Designing a nanobody against a PaaI family thioesterase

How does a binder hold on to a patch of strands and loops where glutamates and arginines lie among threonines and nonpolar side chains? Charged groups give up water at a cost, so they need partners, while nonpolar ones need a close fit. This is the problem posed by a PaaI family thioesterase from Bacillota. Every structure and binding outcome here comes from computation rather than experiment.

Target sequence: MEISRELFDRLVDLRRTTNRFMIEAGIEITEAEEGTATTKLVTSEQKHQNPQGVVQGGVLMTMADAAMATALVSFNDAVATVDMNYHFLGAVHSGDTVICRATIIKAGRKVVVTEAMLYVEERLIGRATATFLRSGRKMIEE

Starting nanobody: QVQLVESGGGLVQVGGSLRLSCVVSGSAFEYYTFGWYRQAPGKRREMVADITASGYTRYAGSVKGRFTISRDNAKKTSYLQMNNVKPEDTGVYYCRLFGARTYWGQGTQVTVSS

Predicted starting complex, target first:
């Protein structure tokens, strides 16, 4: 890892504390290493349920985007999501805890491709890929 | 219960080669990423290599071109081939399984000597 561990920890903490939408949804970054990250969501009727009584799909996509963007913080580079493809593979009900595991699968100078897998217990309930564009602007100036 | 057992560590001379193995016992692991990490004395654990369920690989810059990660899903095993080892490769090597849950092995010592 080209950046210091101290800077890495600061970058992860910046994402935990400043992403208002993630925080309001109850999405937590629980693990991060160079090129991987985990988000967690404890789902509830009050915050996440759709009219059919299951967890709103957009929340799952949000936690996947957050995990995949966190996986690449070691670049210390502001990024934008270019695209995301998400497959809903199983229903999520209020009270379930969702774990999202993101991994970089290819990193170039400007383009980073990531994937994420989402689980309830051991059950795969979603799978995503996303492309991010690196801006060249540092998230944290030293 | 899922367990990871690393093996293949030991003493190796500078410029030599060593192959580490990580065997998974327990539940299915098809959607998991294997990772290899190392920790030198007095330092934090650092990523060495990982390989996704789809077969995509990543390497730390310090090992790129010298180390190769692979996996055999039928054997539930990941391998780390370490070639042209250097003194800075000395440390405890840990396998990580990253998926529905995160699991860590107990580690295997690699010592590079002149």
């Amino acid at each position: 890892m080209e950046i210091s561990r101290e800077l890495f920890d600061r970058l992860v903490d910046l994402r935990r504390t400043t992403n208002r939408f993630m925080i309001e949804a109850g999405i937590e970054i629980t693990e991060a290493e160079e090129g991987t990250a985990t988000t967690k969501l404890v789902t509830s009727e009050q915050k996440h349920q759709n009219p059919q009584g299951v967890v709103q799909g957009g929340v799952l996509m949000t936690m996947a985007d957050a995990a995949m963007a966190t996986a690449l913080v070691s670049f210390n580079d502001a990024v934008a999501t270019v695209d995301m493809n998400y497959h809903f593979l199983g229903a999520v009900h209020s009270g379930d805890t969702v774990i999202c595991r993101a991994t970089i699968i290819k990193a170039g100078r400007k383009v980073v491709v990531t994937e994420a897998m989402l689980y309830v217990e051991e059950r795969l309930i979603g799978r995503a890929t996303a492309t991010f564009l690196r801006s060249g602007r540092k998230m944290i100036e030293e | 219960q899922v367990q990871l057992v690393e093996s293949g560590g030991g003493l190796v001379q500078v410029g030599g080669s060593l192959r580490l193995s990580c065997v998974v016992s327990g539940s299915a692991f098809e959607y998991y990423t294997f990772g290899w990490y190392r920790q030198a004395p007095g330092k934090r654990r650092e990523m060495v290599a990982d390989i996704t369920a789809s077969g995509y690989t990543r390497y730390a810059g310090s090992v790129k071109g010298r180390f190769t990660i692979s996996r055999d899903n039928a054997k539930k095993t990941s391998y780390l081939q370490m070639n042209n080892v250097k003194p800075e490769d000395t440390g405890v090597y840990y396998c990580r399984l990253f998926g529905a849950r995160t699991y860590w092995g107990q580690g295997t010592q690699v010592t590079v000597s002149s």

Residues are numbered sequentially along each chain, not by an antibody scheme. Each trial makes swaps in the parent sequence, the best nanobody so far. At the start, the binder's CDR3 loop lies over target T36, R101 and E122, CDR2 meets target I104 and I105, and CDR1 reaches target Y119 and L124.

Can the T102->E variant out-bind the parent sequence in the model?

No, it falls short. In CDR3, binder T102 hydrogen bonds to target E31 and R101. Glutamate loses those bonds and brings a negative charge close to E31, so repulsion is a likely cause. Framework contacts with target E33 and R5 also disappear. The parent sequence stays.

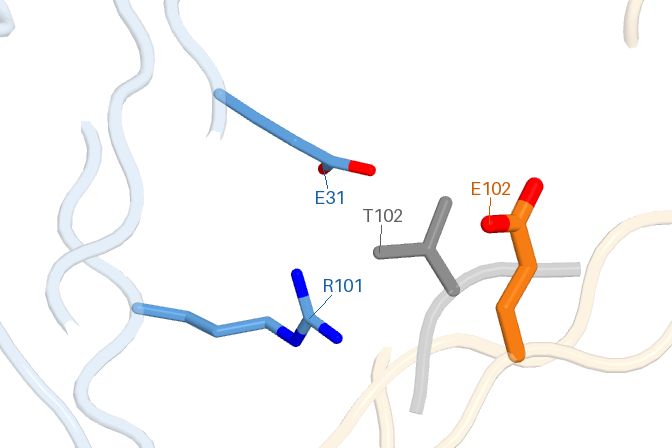
Binder T102->E beside target E31 and R101, with the old side chain gray, the new one orange and target residues blue. Each close-up shows one of several predicted models, with close polar atoms joined by dashes; the discussion ignores those that don't recur across predictions.

How does predicted binding shift, if at all, with Y56->N and F98->E?

It shifts sharply downward, with no reliable placement on the target. Binder Y56 in CDR2 had rested against target I105, and F98 in CDR3 against target T36, A37 and R101. Trading both rings for smaller polar groups plausibly removes useful packing, though their shares cannot be separated.

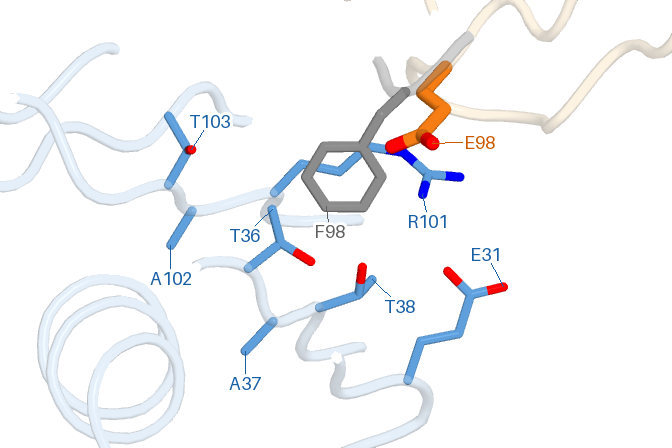
Binder F98->E near target T36, A37 and R101.

True or false: G99->E with R101->H would boost predicted affinity.

False; it drops steeply, and the model cannot settle on a complex. In the parent sequence, the backbone of binder G99 hydrogen bonds to target R101, while the binder's own R101 forms a salt bridge with target E122. Mostly neutral histidine would weaken that pairing, and glutamate may crowd the CDR3 backbone.

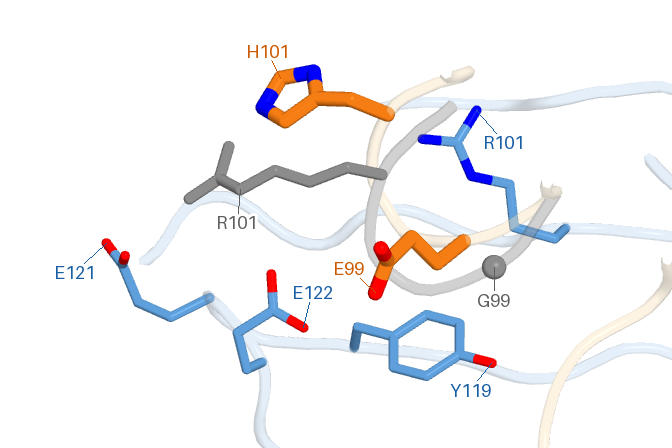
Binder G99->E and R101->H laid onto the earlier pose, near target R101 and E122.

In the model, do S54->G and F98->I tighten or loosen the complex?

They loosen it greatly, leaving no convincing arrangement. Binder S54 in CDR2 only grazes target E115 and R127. Isoleucine keeps position 98 nonpolar but may not cover target T36, A37 and R101 as a flat ring does. Glycine could also make CDR2 too flexible.

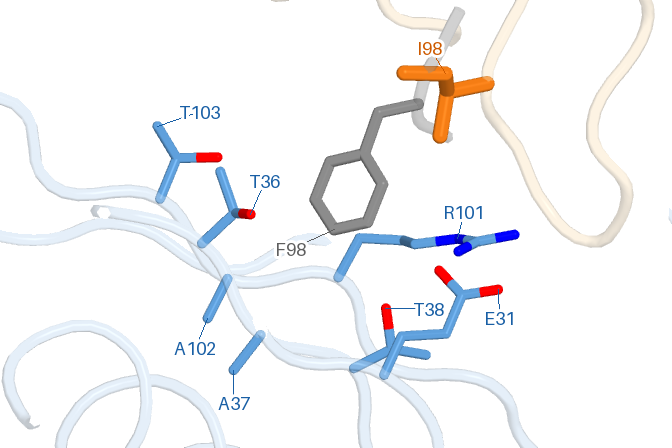
Binder F98->I near target T36, A37 and R101.

Where does predicted binding with R58->L and T102->S land relative to the parent sequence?

Far below it, with no dependable docking. Binder R58 in CDR2 hydrogen bonds to the backbone of target E34 and I104, which a leucine side chain cannot do. Serine keeps the hydroxyl that binder T102 offers target E31 and R101 but lacks its methyl. Either change could contribute.

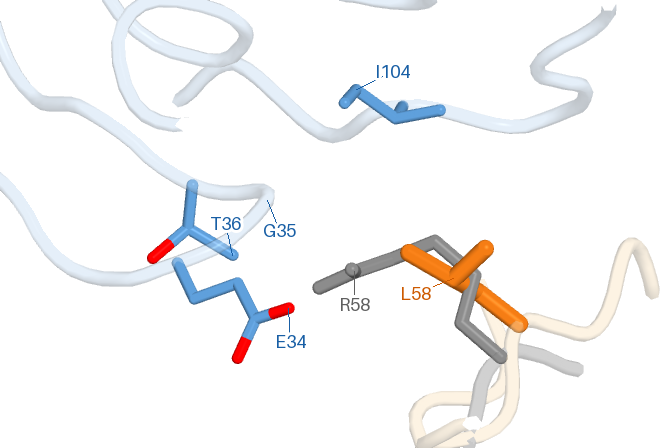
Binder R58->L near target E34, G35 and I104.

Should the R96->T variant be expected to bind better or worse than the parent sequence?

Much worse. Binder R96, at the base of CDR3, hydrogen bonds to target T36, whereas the shorter threonine makes no lasting contact. The nanobody shifts, gaining contacts around target E121 and E122 but losing framework contacts with target E33 and R5. Arginine may help set its position.

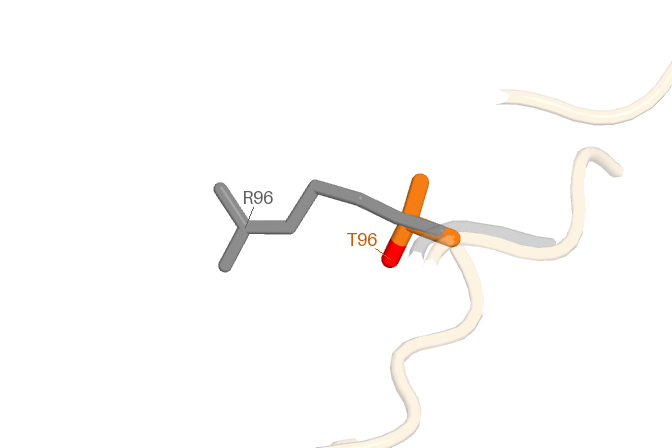
Binder R96->T, with the old binder laid onto the new pose and no target residue close enough to draw.

Can F98->W with G99->I out-bind the parent sequence in the model?

No, it falls far short, and its placement is uncertain. Tryptophan enlarges the ring facing target T36 and R101, while isoleucine adds a branched side chain where the binder's backbone bonds to target R101. Crowding is plausible, but this trial cannot say from which swap.

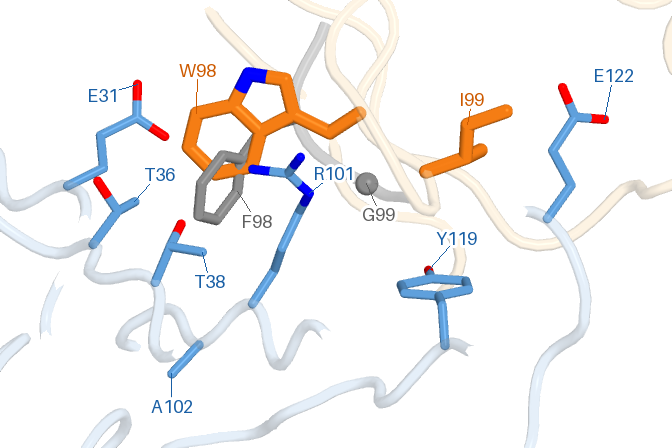
Binder F98->W and G99->I near target T36, R101 and Y119.

What happens to predicted binding with F98->H and G99->K?

It falls heavily, and no trustworthy complex emerges. Histidine offers target T36 and A37 a smaller, more polar ring. Lysine adds bulk and positive charge where the binder's glycine meets target R101, itself positive. Both are possible liabilities.

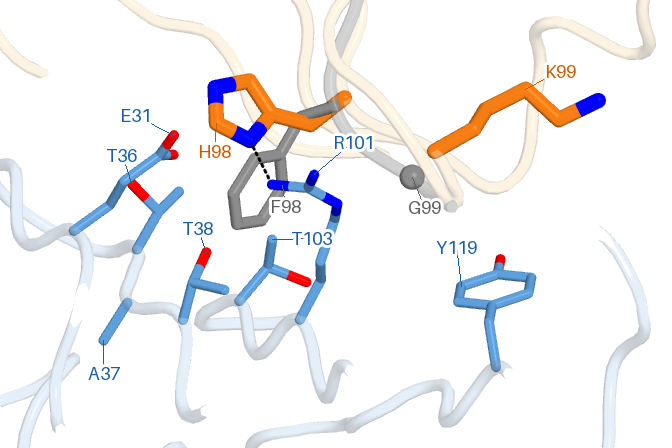
Binder F98->H and G99->K near target T36, A37 and R101.

True or false: Y56->T with T102->I would raise predicted affinity.

True, it goes up. Binder T56 still sits against target I105. Binder I102 replaces hydrogen bonds to target E31 and R101 with packing, presumably along their carbon stems. Binder R96 gains a salt bridge to target E31, while binder T52 leaves target T103. Neither swap can be credited alone, and both enter the parent sequence.

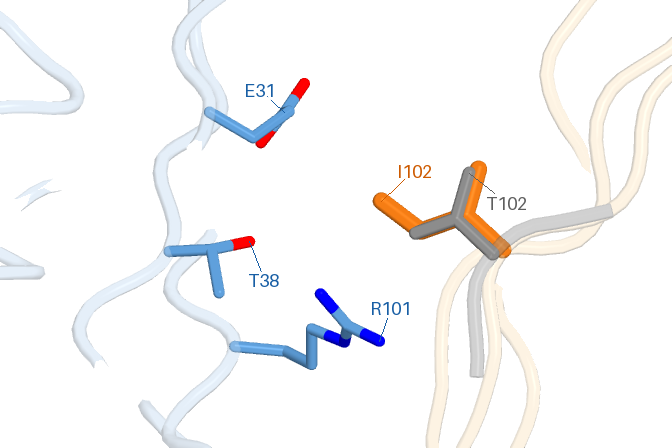
Binder T102->I near target E31, T38 and R101.

Do R96->K and F98->Y tighten or loosen the modelled complex?

They loosen it considerably. Binder K96 keeps the salt bridge to target E31 and adds one to E33, but loses arginine's hydrogen bond to T36, and binder R45 loses its pairing with target E33. Binder Y98 keeps its packing and adds hydrogen bonds to target T38 and the backbone of A37 and A102. The contacts do not explain so large a drop.

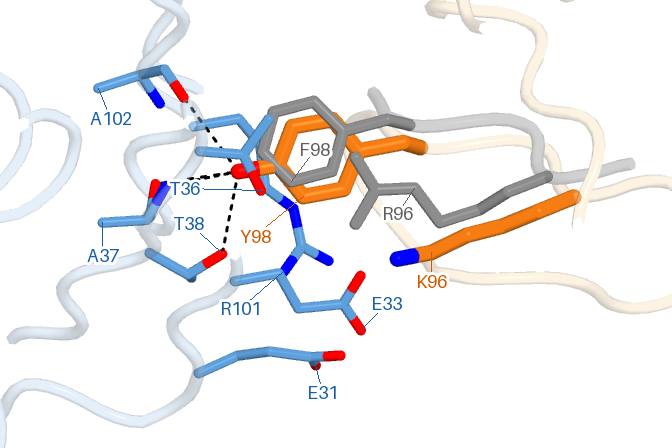
Binder F98->Y and R96->K near target E31, E33, T36 and T38.

Where does the model place the variant with Y31->F and R58->N relative to the parent sequence?

Far below it. In CDR1, binder F31 leans on target L124, where tyrosine had only brushed target Y119. Binder N58 bonds to the backbone of target I104, but gives up arginine's bond to the E34 backbone and its packing against G35 and I104. Lost reach may matter, though the swaps are not separated.

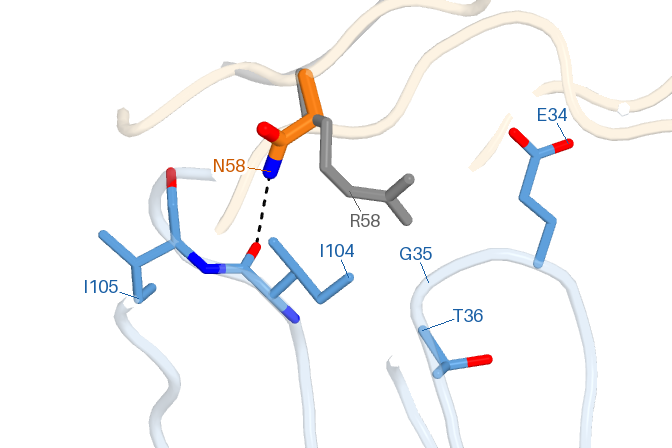
Binder R58->N near target E34, G35 and I104.

Should we expect stronger or weaker binding with T52->E and G99->L?

Far weaker, with no credible docking. Binder T52 in CDR2 lies at the edge of contact with target I105 and E115, so glutamate risks repulsion from E115. Leucine may obstruct the backbone bond from binder position 99 to target R101.

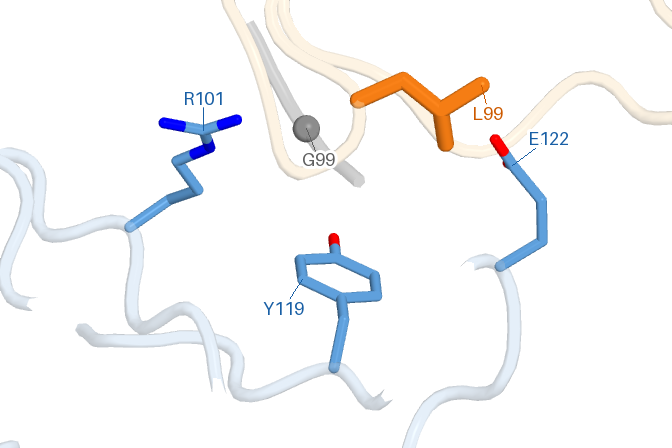
Binder G99->L laid onto the earlier pose, near target R101, Y119 and E122.

Can S54->T with F98->W out-bind the parent sequence in the model?

Yes, it can. Binder S54 had no stable contact, but T54 hydrogen bonds to target E115, as T52 now does too. Binder W98 keeps the packing on target T36 and R101 and extends it to E31, to which its ring NH can donate the new hydrogen bond. Framework contacts with target E33 and R5 are lost. Both swaps are kept and share the credit. In hindsight, G99->I looks the likelier problem in the earlier tryptophan variant.

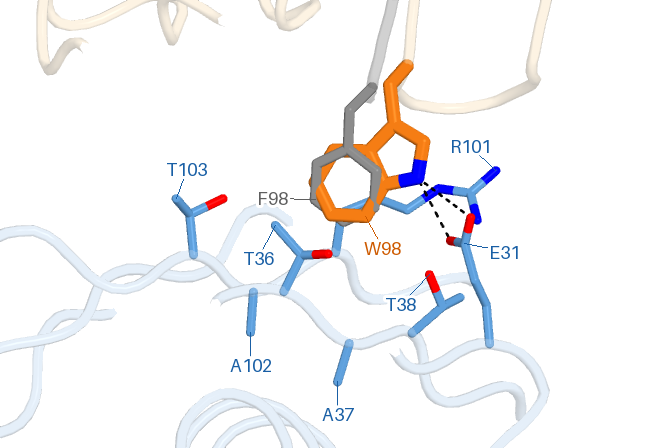
Binder F98->W near target E31, T36 and R101.

Which way does predicted binding move with Y31->R and G99->S?

Steeply downward, with no secure placement. Binder Y31 now rests on target L124, a nonpolar partner less suited to arginine, and bonds through its backbone to target Y119. Even serine may disturb the binder's backbone at position 99, since glycine allows bends that other residues resist.

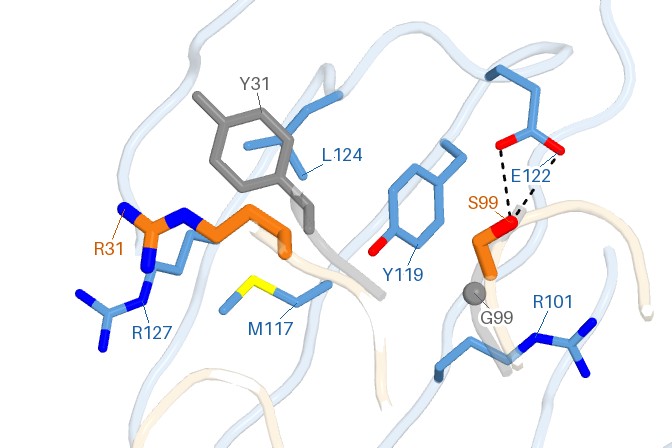
Binder Y31->R and G99->S near target R101, Y119 and L124.

True or false: R96->G would improve predicted affinity.

False; it plunges, and the model finds no definite complex. Binder R96 has only glancing contact with target E31 in this parent sequence, so direct contacts do not explain the loss. Arginine may support the shape of CDR3 or offset the nearby negative charge.

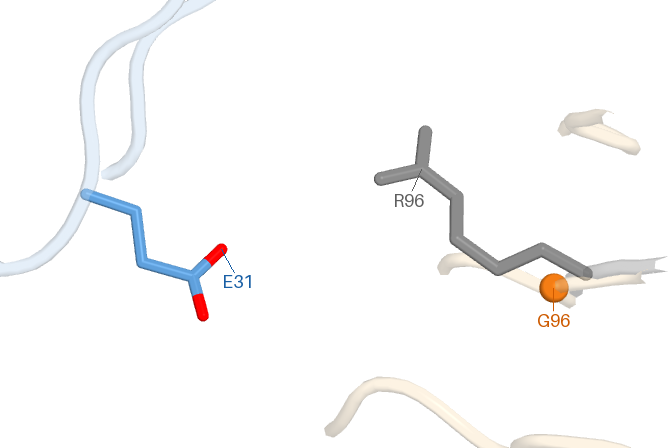
Binder R96->G near target E31.

Does T56->H tighten or loosen the modelled complex?

It tightens it. Binder position 56 lies against target I105 both before and after, so no new partner explains the gain. Histidine's flat ring may simply cover the isoleucine better than threonine does. The swap is kept.

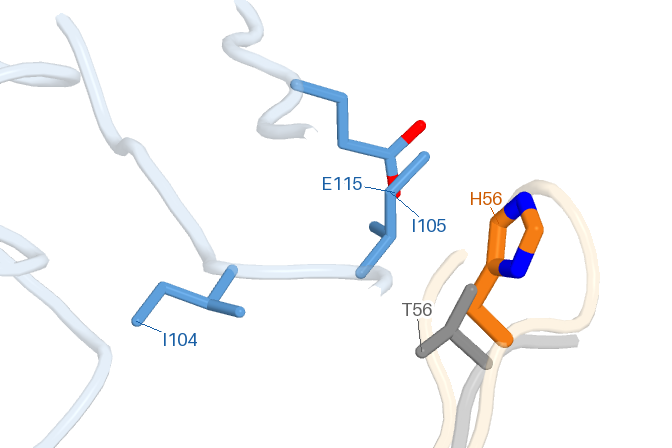
Binder T56->H near target I104, I105 and E115.

The best design overall carries S54->T, Y56->H, F98->W and T102->I. It is predicted to bind far better than the starting nanobody, and its interface is modelled with confidence.

Final nanobody: QVQLVESGGGLVQVGGSLRLSCVVSGSAFEYYTFGWYRQAPGKRREMVADITATGHTRYAGSVKGRFTISRDNAKKTSYLQMNNVKPEDTGVYYCRLWGARIYWGQGTQVTVSS

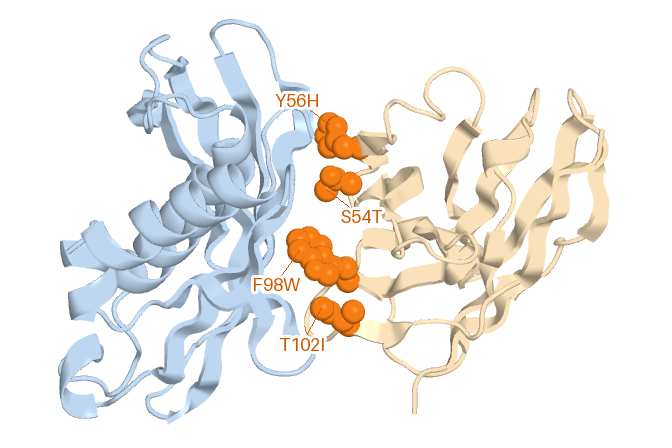
The whole final complex, with the target pale blue, the binder pale orange and side chains that differ from the start as orange spheres.

So what does this target want from a binder?

In CDR3, the predictions favor tryptophan at 98 over target E31, T36 and R101, and nonpolar isoleucine at 102 against target R101. They favor keeping binder R96, whose replacement alone is very costly, and G99, whose backbone bonds to target R101. Every variant lacking that glycine fares badly, though each also carries another swap.

In CDR2, they favor threonines at 52 and 54 for target E115, histidine at 56 against target I105, and arginine at 58 reaching the backbone of target E34. Binder tyrosines complete the interface, Y31 on target L124 and Y32 and Y103 bonding to target E122. The predictions argue against acidic side chains beside the target's glutamates, against smaller residues at binder position 98, and against assuming that extra hydrogen bonds mean a better design.